Q: A tryptophan sits among the strands of this site on an LTD domain-containing protein. How does a 92-residue minibinder engage it?

Target: MANSATINVTATLLPDTISKVIEGSCTISPADANDKWYYKFTNVSNSSTDLIAGYFLDYTGIDDDTAPTAVASADKVNFLFIKNTHASADVYIVLDAGTASTSVGDGIKIAAGHSWFGNLPNTTVADIHAITSTGTVDCVVAALLDDVA

Starting binder: GSKRYFDKNGNLVKLIIYDDDDDGKRHIRSEYTQTARIIDEDIDDDDGKKKKRKRRILTLTIIENIYDKDDPDKLLLKLTVTMTYVQVKDEN

A: The binder's fifth strand pairs with the target's backbone from S4 to L14, while its side chains cover the neighboring surface, including target W37. Every structure and outcome here is computed, not measured. Each round mutates the template, the best design so far.

Q: Following L12R/L79Y, how does the binder compare with the starting template?

A: It is predicted to bind far worse. Loop residue L12 rests against target F41 and V140, and fifth-strand L79 against target A11 and F117. Larger, more polar groups may suit these nonpolar patches poorly, but the variant cannot be placed reliably.

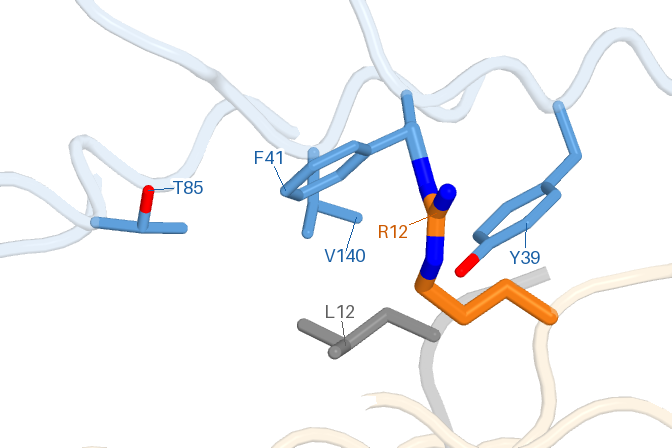
L12R, old side chain gray and new orange, with target Y39, F41 and V140 in blue. Each close-up shows one of several predicted models, with close polar atoms joined by dashes; a bond that most other predictions lack is treated as absent in the text.

Q: Would V81A/Q87W be preferred over the template?

A: No, the template is predicted to bind better. On the fifth strand, V81 touches target V9 and F81, and Q87 hydrogen-bonds to the target backbone at A33 and I62. Alanine may leave a gap and tryptophan may break those bonds, though the new arrangement is uncertain.

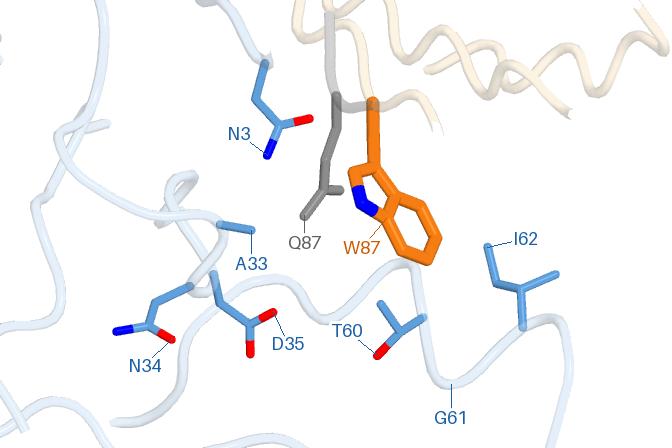
Q87W near target A33, D35 and I62.

Q: Does R26Q/Q34H/V86T/E91L leave binding intact?

A: Yes, and predicted binding improves, making this the template. Third-strand H34 still touches target Y39 but drops glutamine's hydrogen bond, while binder Y32 gains one to that tyrosine. T86 keeps the backbone pairing with target S4, and binder positions 26 and 91 make no lasting contact. These contacts don't clearly explain the gain.

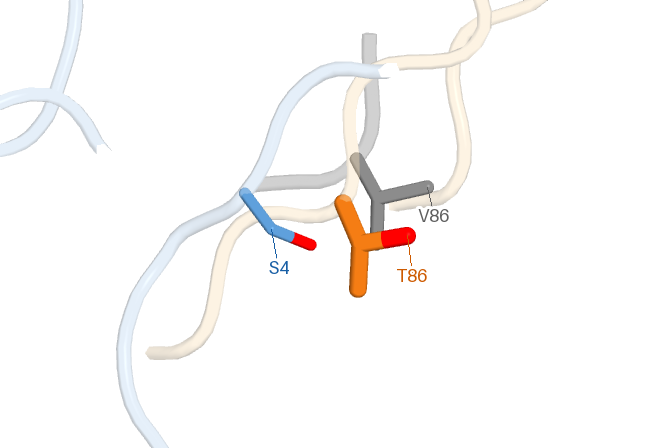
V86T beside target S4.

Q: Is L15V/K78R/M83D/K89I harmful or helpful to the complex?

A: Very harmful, by prediction, and no dependable binding arrangement emerges. Fifth-strand M83 lies against target I7 and W37, where burying aspartate's charge is probably costly. K89I also removes the charge that pairs with target D63, so the blame may be shared.

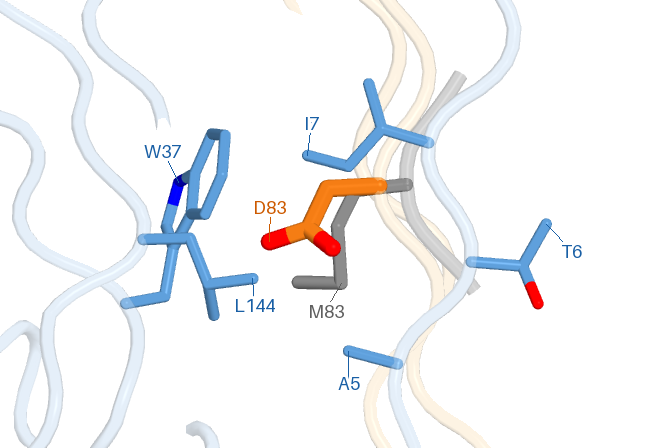
M83D, overlaid on the template's pose, near target I7 and W37.

Q: How does binding compare after F6L/K54F/R56I/Y85N?

A: It is expected to be much weaker, with the binder's placement unresolved. Fourth-strand R56 forms a salt bridge with target D64, which isoleucine cannot. Binder F6 covers target F41, and binder Y85 covers target A5 and K36, so losing their rings may also hurt.

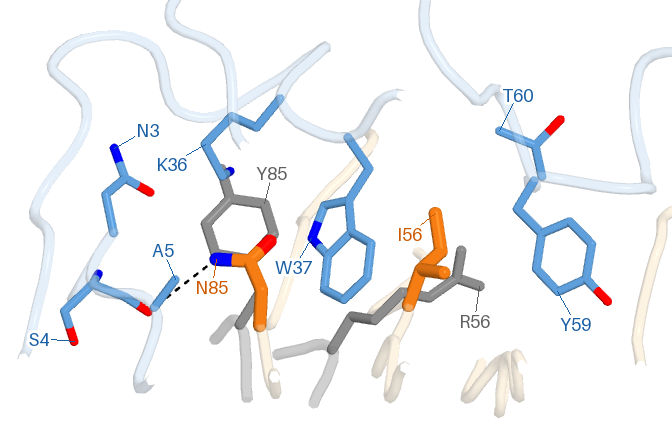
Y85N and R56I near target A5, K36, W37 and Y59.

Q: Would L15I/L58N/L77F/V81M be the better choice for engaging the target?

A: No, the prediction favors the template. Fifth-strand F77 sits more fully on target A11 and L13, and M81 additionally reaches target I7 and F117. However, binder I15 loses target K83, and binder N58 has no stable contact. Extra packing in one place may not repay losses elsewhere.

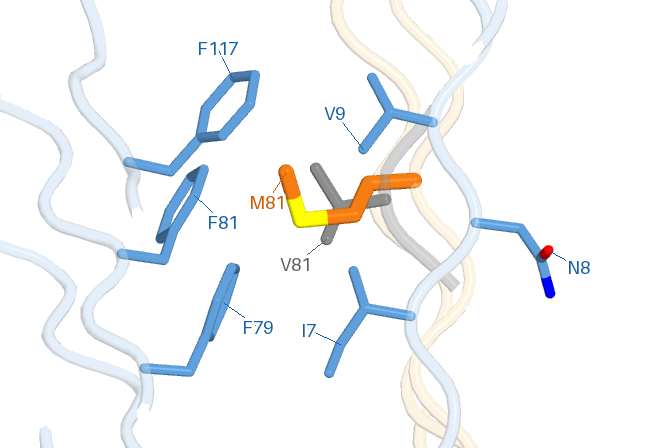
V81M among target I7, V9, F79, F81 and F117.

Q: Does binding survive I17Q/Y18I/I62N?

A: Yes, it is predicted to improve, and all three mutations carry forward. Fourth-strand N62 keeps isoleucine's contact with target F81 and adds hydrogen bonds to target K83 and S115. Second-strand Q17 bonds to the backbone of target T85, which isoleucine only grazes. Binder position 18 stays uninvolved. The amides plausibly satisfy this polar patch.

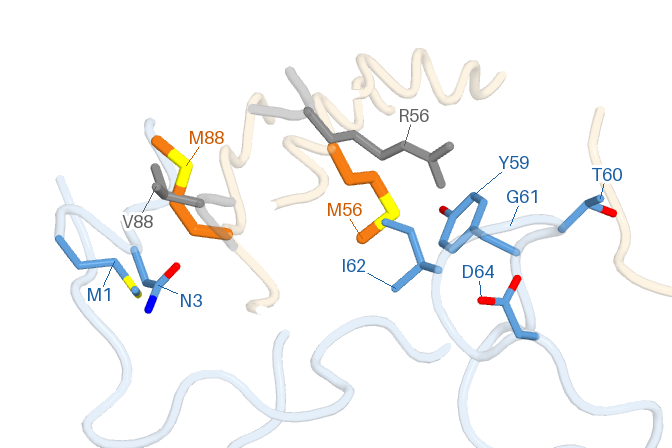
R56M and V88M near target M1, N3, G61 and D64.

Q: Does that round come directly after the one before, and is R56M/E64H/K78T/V88M helpful or harmful?

A: R56M/E64H/K78T/V88M comes between them, on the earlier template, and is predicted to be very harmful, with no reliable placement. It removes fourth-strand charges that pair with target D64 and K83, a likely cost. The template going forward includes I17Q/Y18I/I62N.

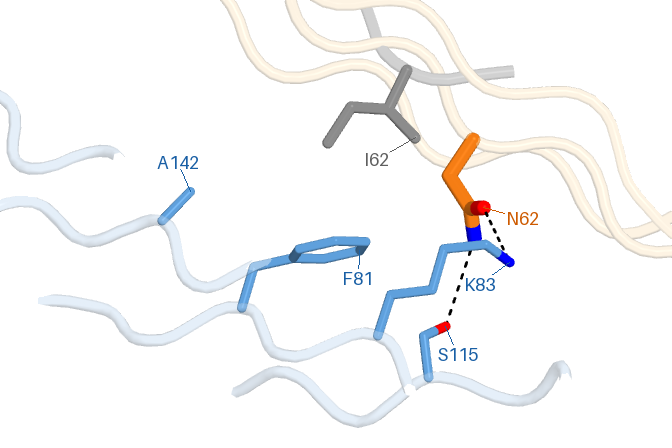
I62N with target F81, K83 and S115.

Q: Following L58I/M83L, how does the binder compare?

A: It is predicted to bind far worse. Fourth-strand residue 58 shifts from target W37 to T60. Binder L83 keeps target W37 and gains L144, but loses I7, F79 and F81. Methionine's long, unbranched chain may reach where leucine cannot, although the mutations aren't separated.

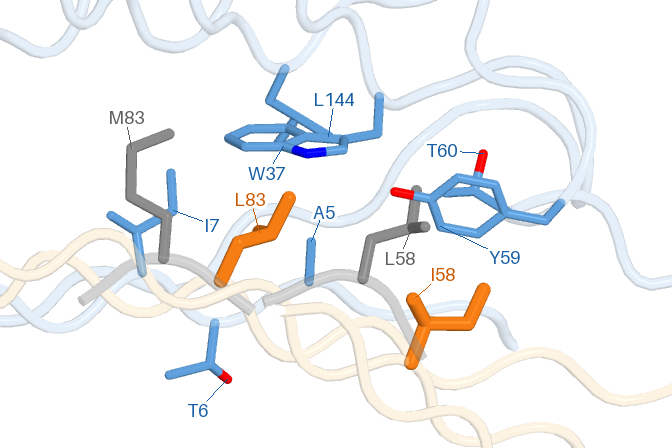
M83L and L58I near target I7, W37, T60 and L144.

Q: Would D19V/L77F be preferred?

A: Yes, it binds better in the model and becomes the template. Second-strand V19 meets target A112, whereas aspartate has no steady partner. Binder F77 touches target A11 and L13, as leucine does. Added nonpolar contact may help, but neither mutation earns the credit alone.

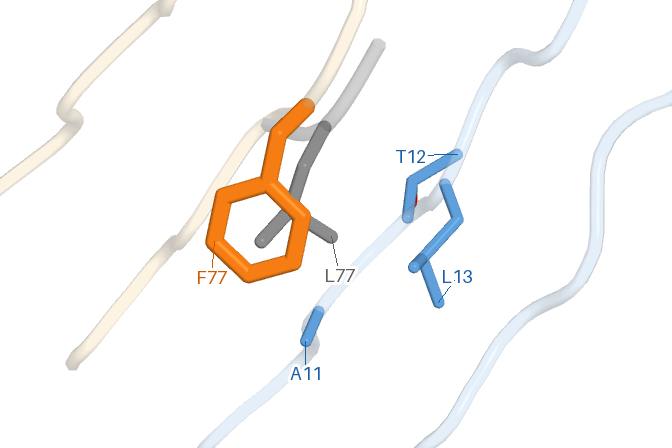
L77F beside target A11, T12 and L13.

Q: Does D21N/V81M leave binding intact?

A: No, predicted binding drops sharply, even though loop residue N21 gains hydrogen bonds to target A112 and H114. Binder M81 trades target F117 for F79, and binder R4 and N9 lose bonds to the target backbone. Methionine may be too bulky here, which would fit its earlier round too.

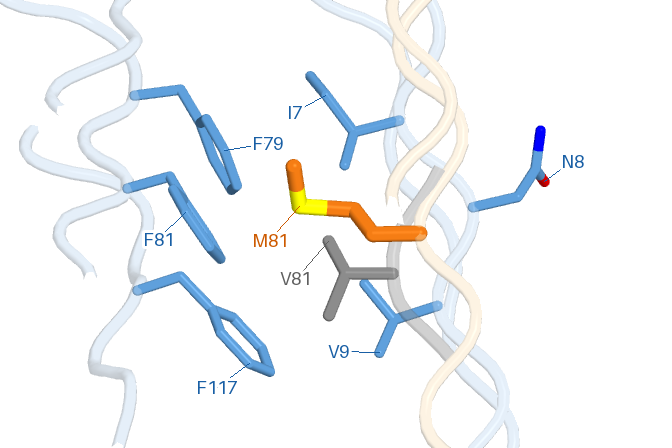
V81M with target V9, F79, F81 and F117.

Q: Is Q17M/Y32F/L58I/T86I harmful or helpful?

A: Neither; it is computed as roughly neutral, so the template stays. Binder M17 and F32 give up hydrogen bonds to target T85 and Y39 but add packing on target G113 and F81, perhaps an even exchange. L58I is tolerated in this company, which points toward M83L as the earlier problem.

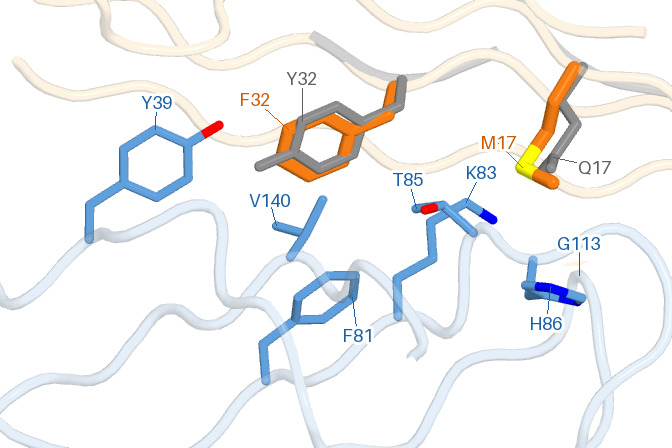
Q17M and Y32F near target Y39, F81, T85 and G113.

Q: How does Q17I/Y32L/N62Y/K78L compare with the template?

A: Its predicted binding is far worse. Binder Y62 still touches target F81 but loses the hydrogen bonds to target K83 and S115. Binder I17 and L32 lose theirs to target T85 and Y39, while L78 keeps its backbone pairing. Little new packing seems to compensate.

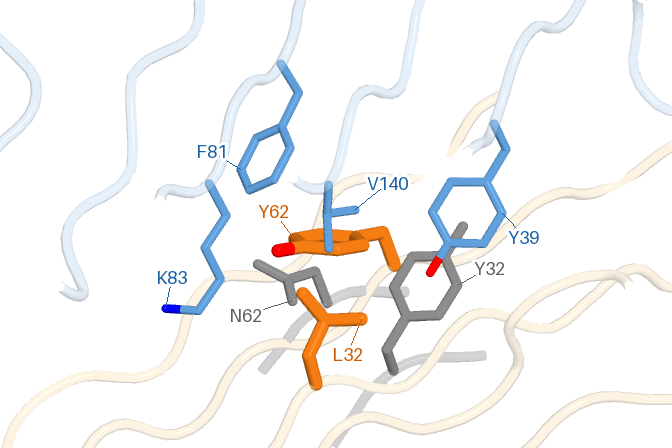
N62Y and Y32L, with the old binder overlaid on the new pose, near target Y39, F81 and K83.

Q: Would K8Q/N11L/A36Y/R56N be preferred?

A: No, the template is expected to bind far better. Binder L11 and Y36 gain contact with target Y59, but N56 gives up arginine's salt bridges to target D35, D63 and D65, and loop residue Q8 leaves target G61. The lost charge pairing probably outweighs the packing.

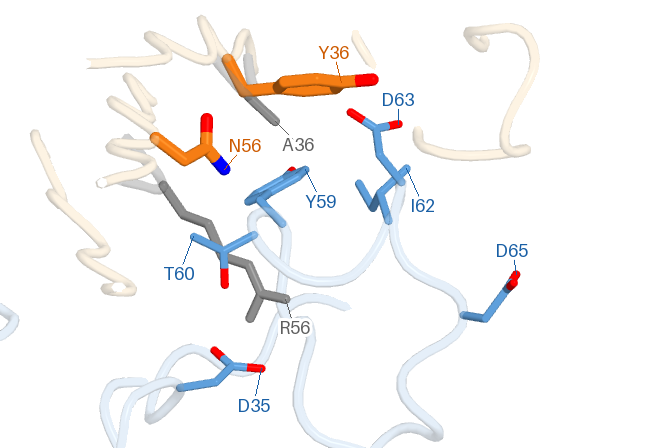
R56N and A36Y near target D35, Y59, D63 and D65.

Q: Does L75Q/M83V preserve binding?

A: No, it is predicted to impair it. Loop residue Q75 still touches target L14, and binder V83 still touches target I7, W37 and F79, so these contacts don't explain the loss. Valine may simply fill the space less well.

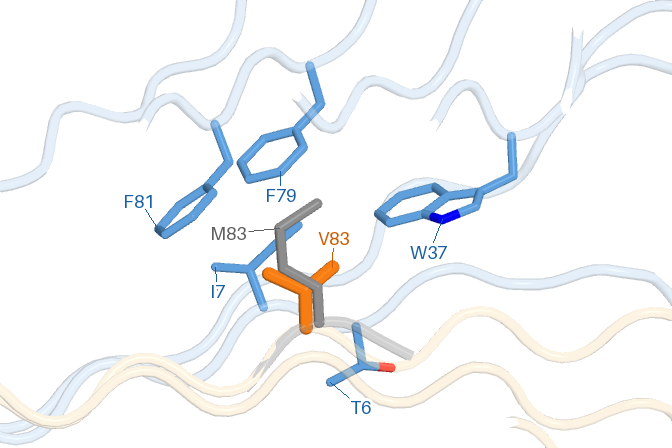
M83V among target I7, W37 and F79.

Q: Which design is best overall?

A: The one combining R26Q/Q34H/V86T/E91L, I17Q/Y18I/I62N and D19V/L77F. It is predicted to bind far better than the start, with a confidently modelled interface.

Final binder: GSKRYFDKNGNLVKLIQIVDDDDGKQHIRSEYTHTARIIDEDIDDDDGKKKKRKRRILTLTNIENIYDKDDPDKLLFKLTVTMTYTQVKDLN

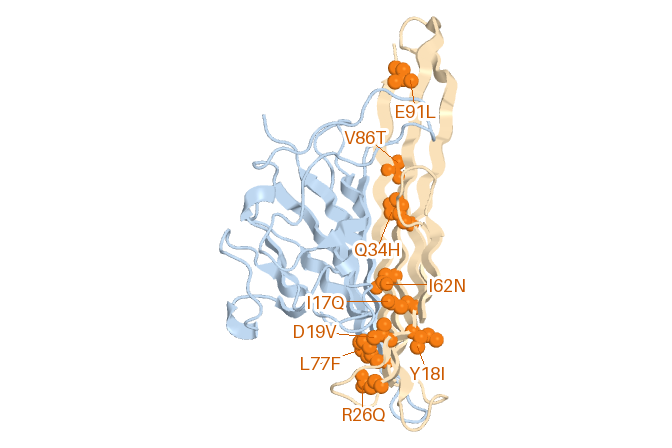
The final complex, target pale blue and binder pale orange, with side chains changed from the start as orange spheres.

Q: What does this target want from a binder?

A: The predictions favor a strand paired along target S4 to L14, with nonpolar side chains at binder positions 77 and 79, valine at 81, and methionine at 83 against target W37. Beside it, they favor binder N62 and E64 as polar partners for target K83 and S115, and binder R56 facing the target's acidic loops. Binder positions 17 and 32 seem to accept either hydrogen bonding or good packing.

They disfavor replacing binder M83, resizing V81, removing salt bridges, or putting charge on nonpolar patches. Because the mutations come in groups, each single-position preference remains an inference.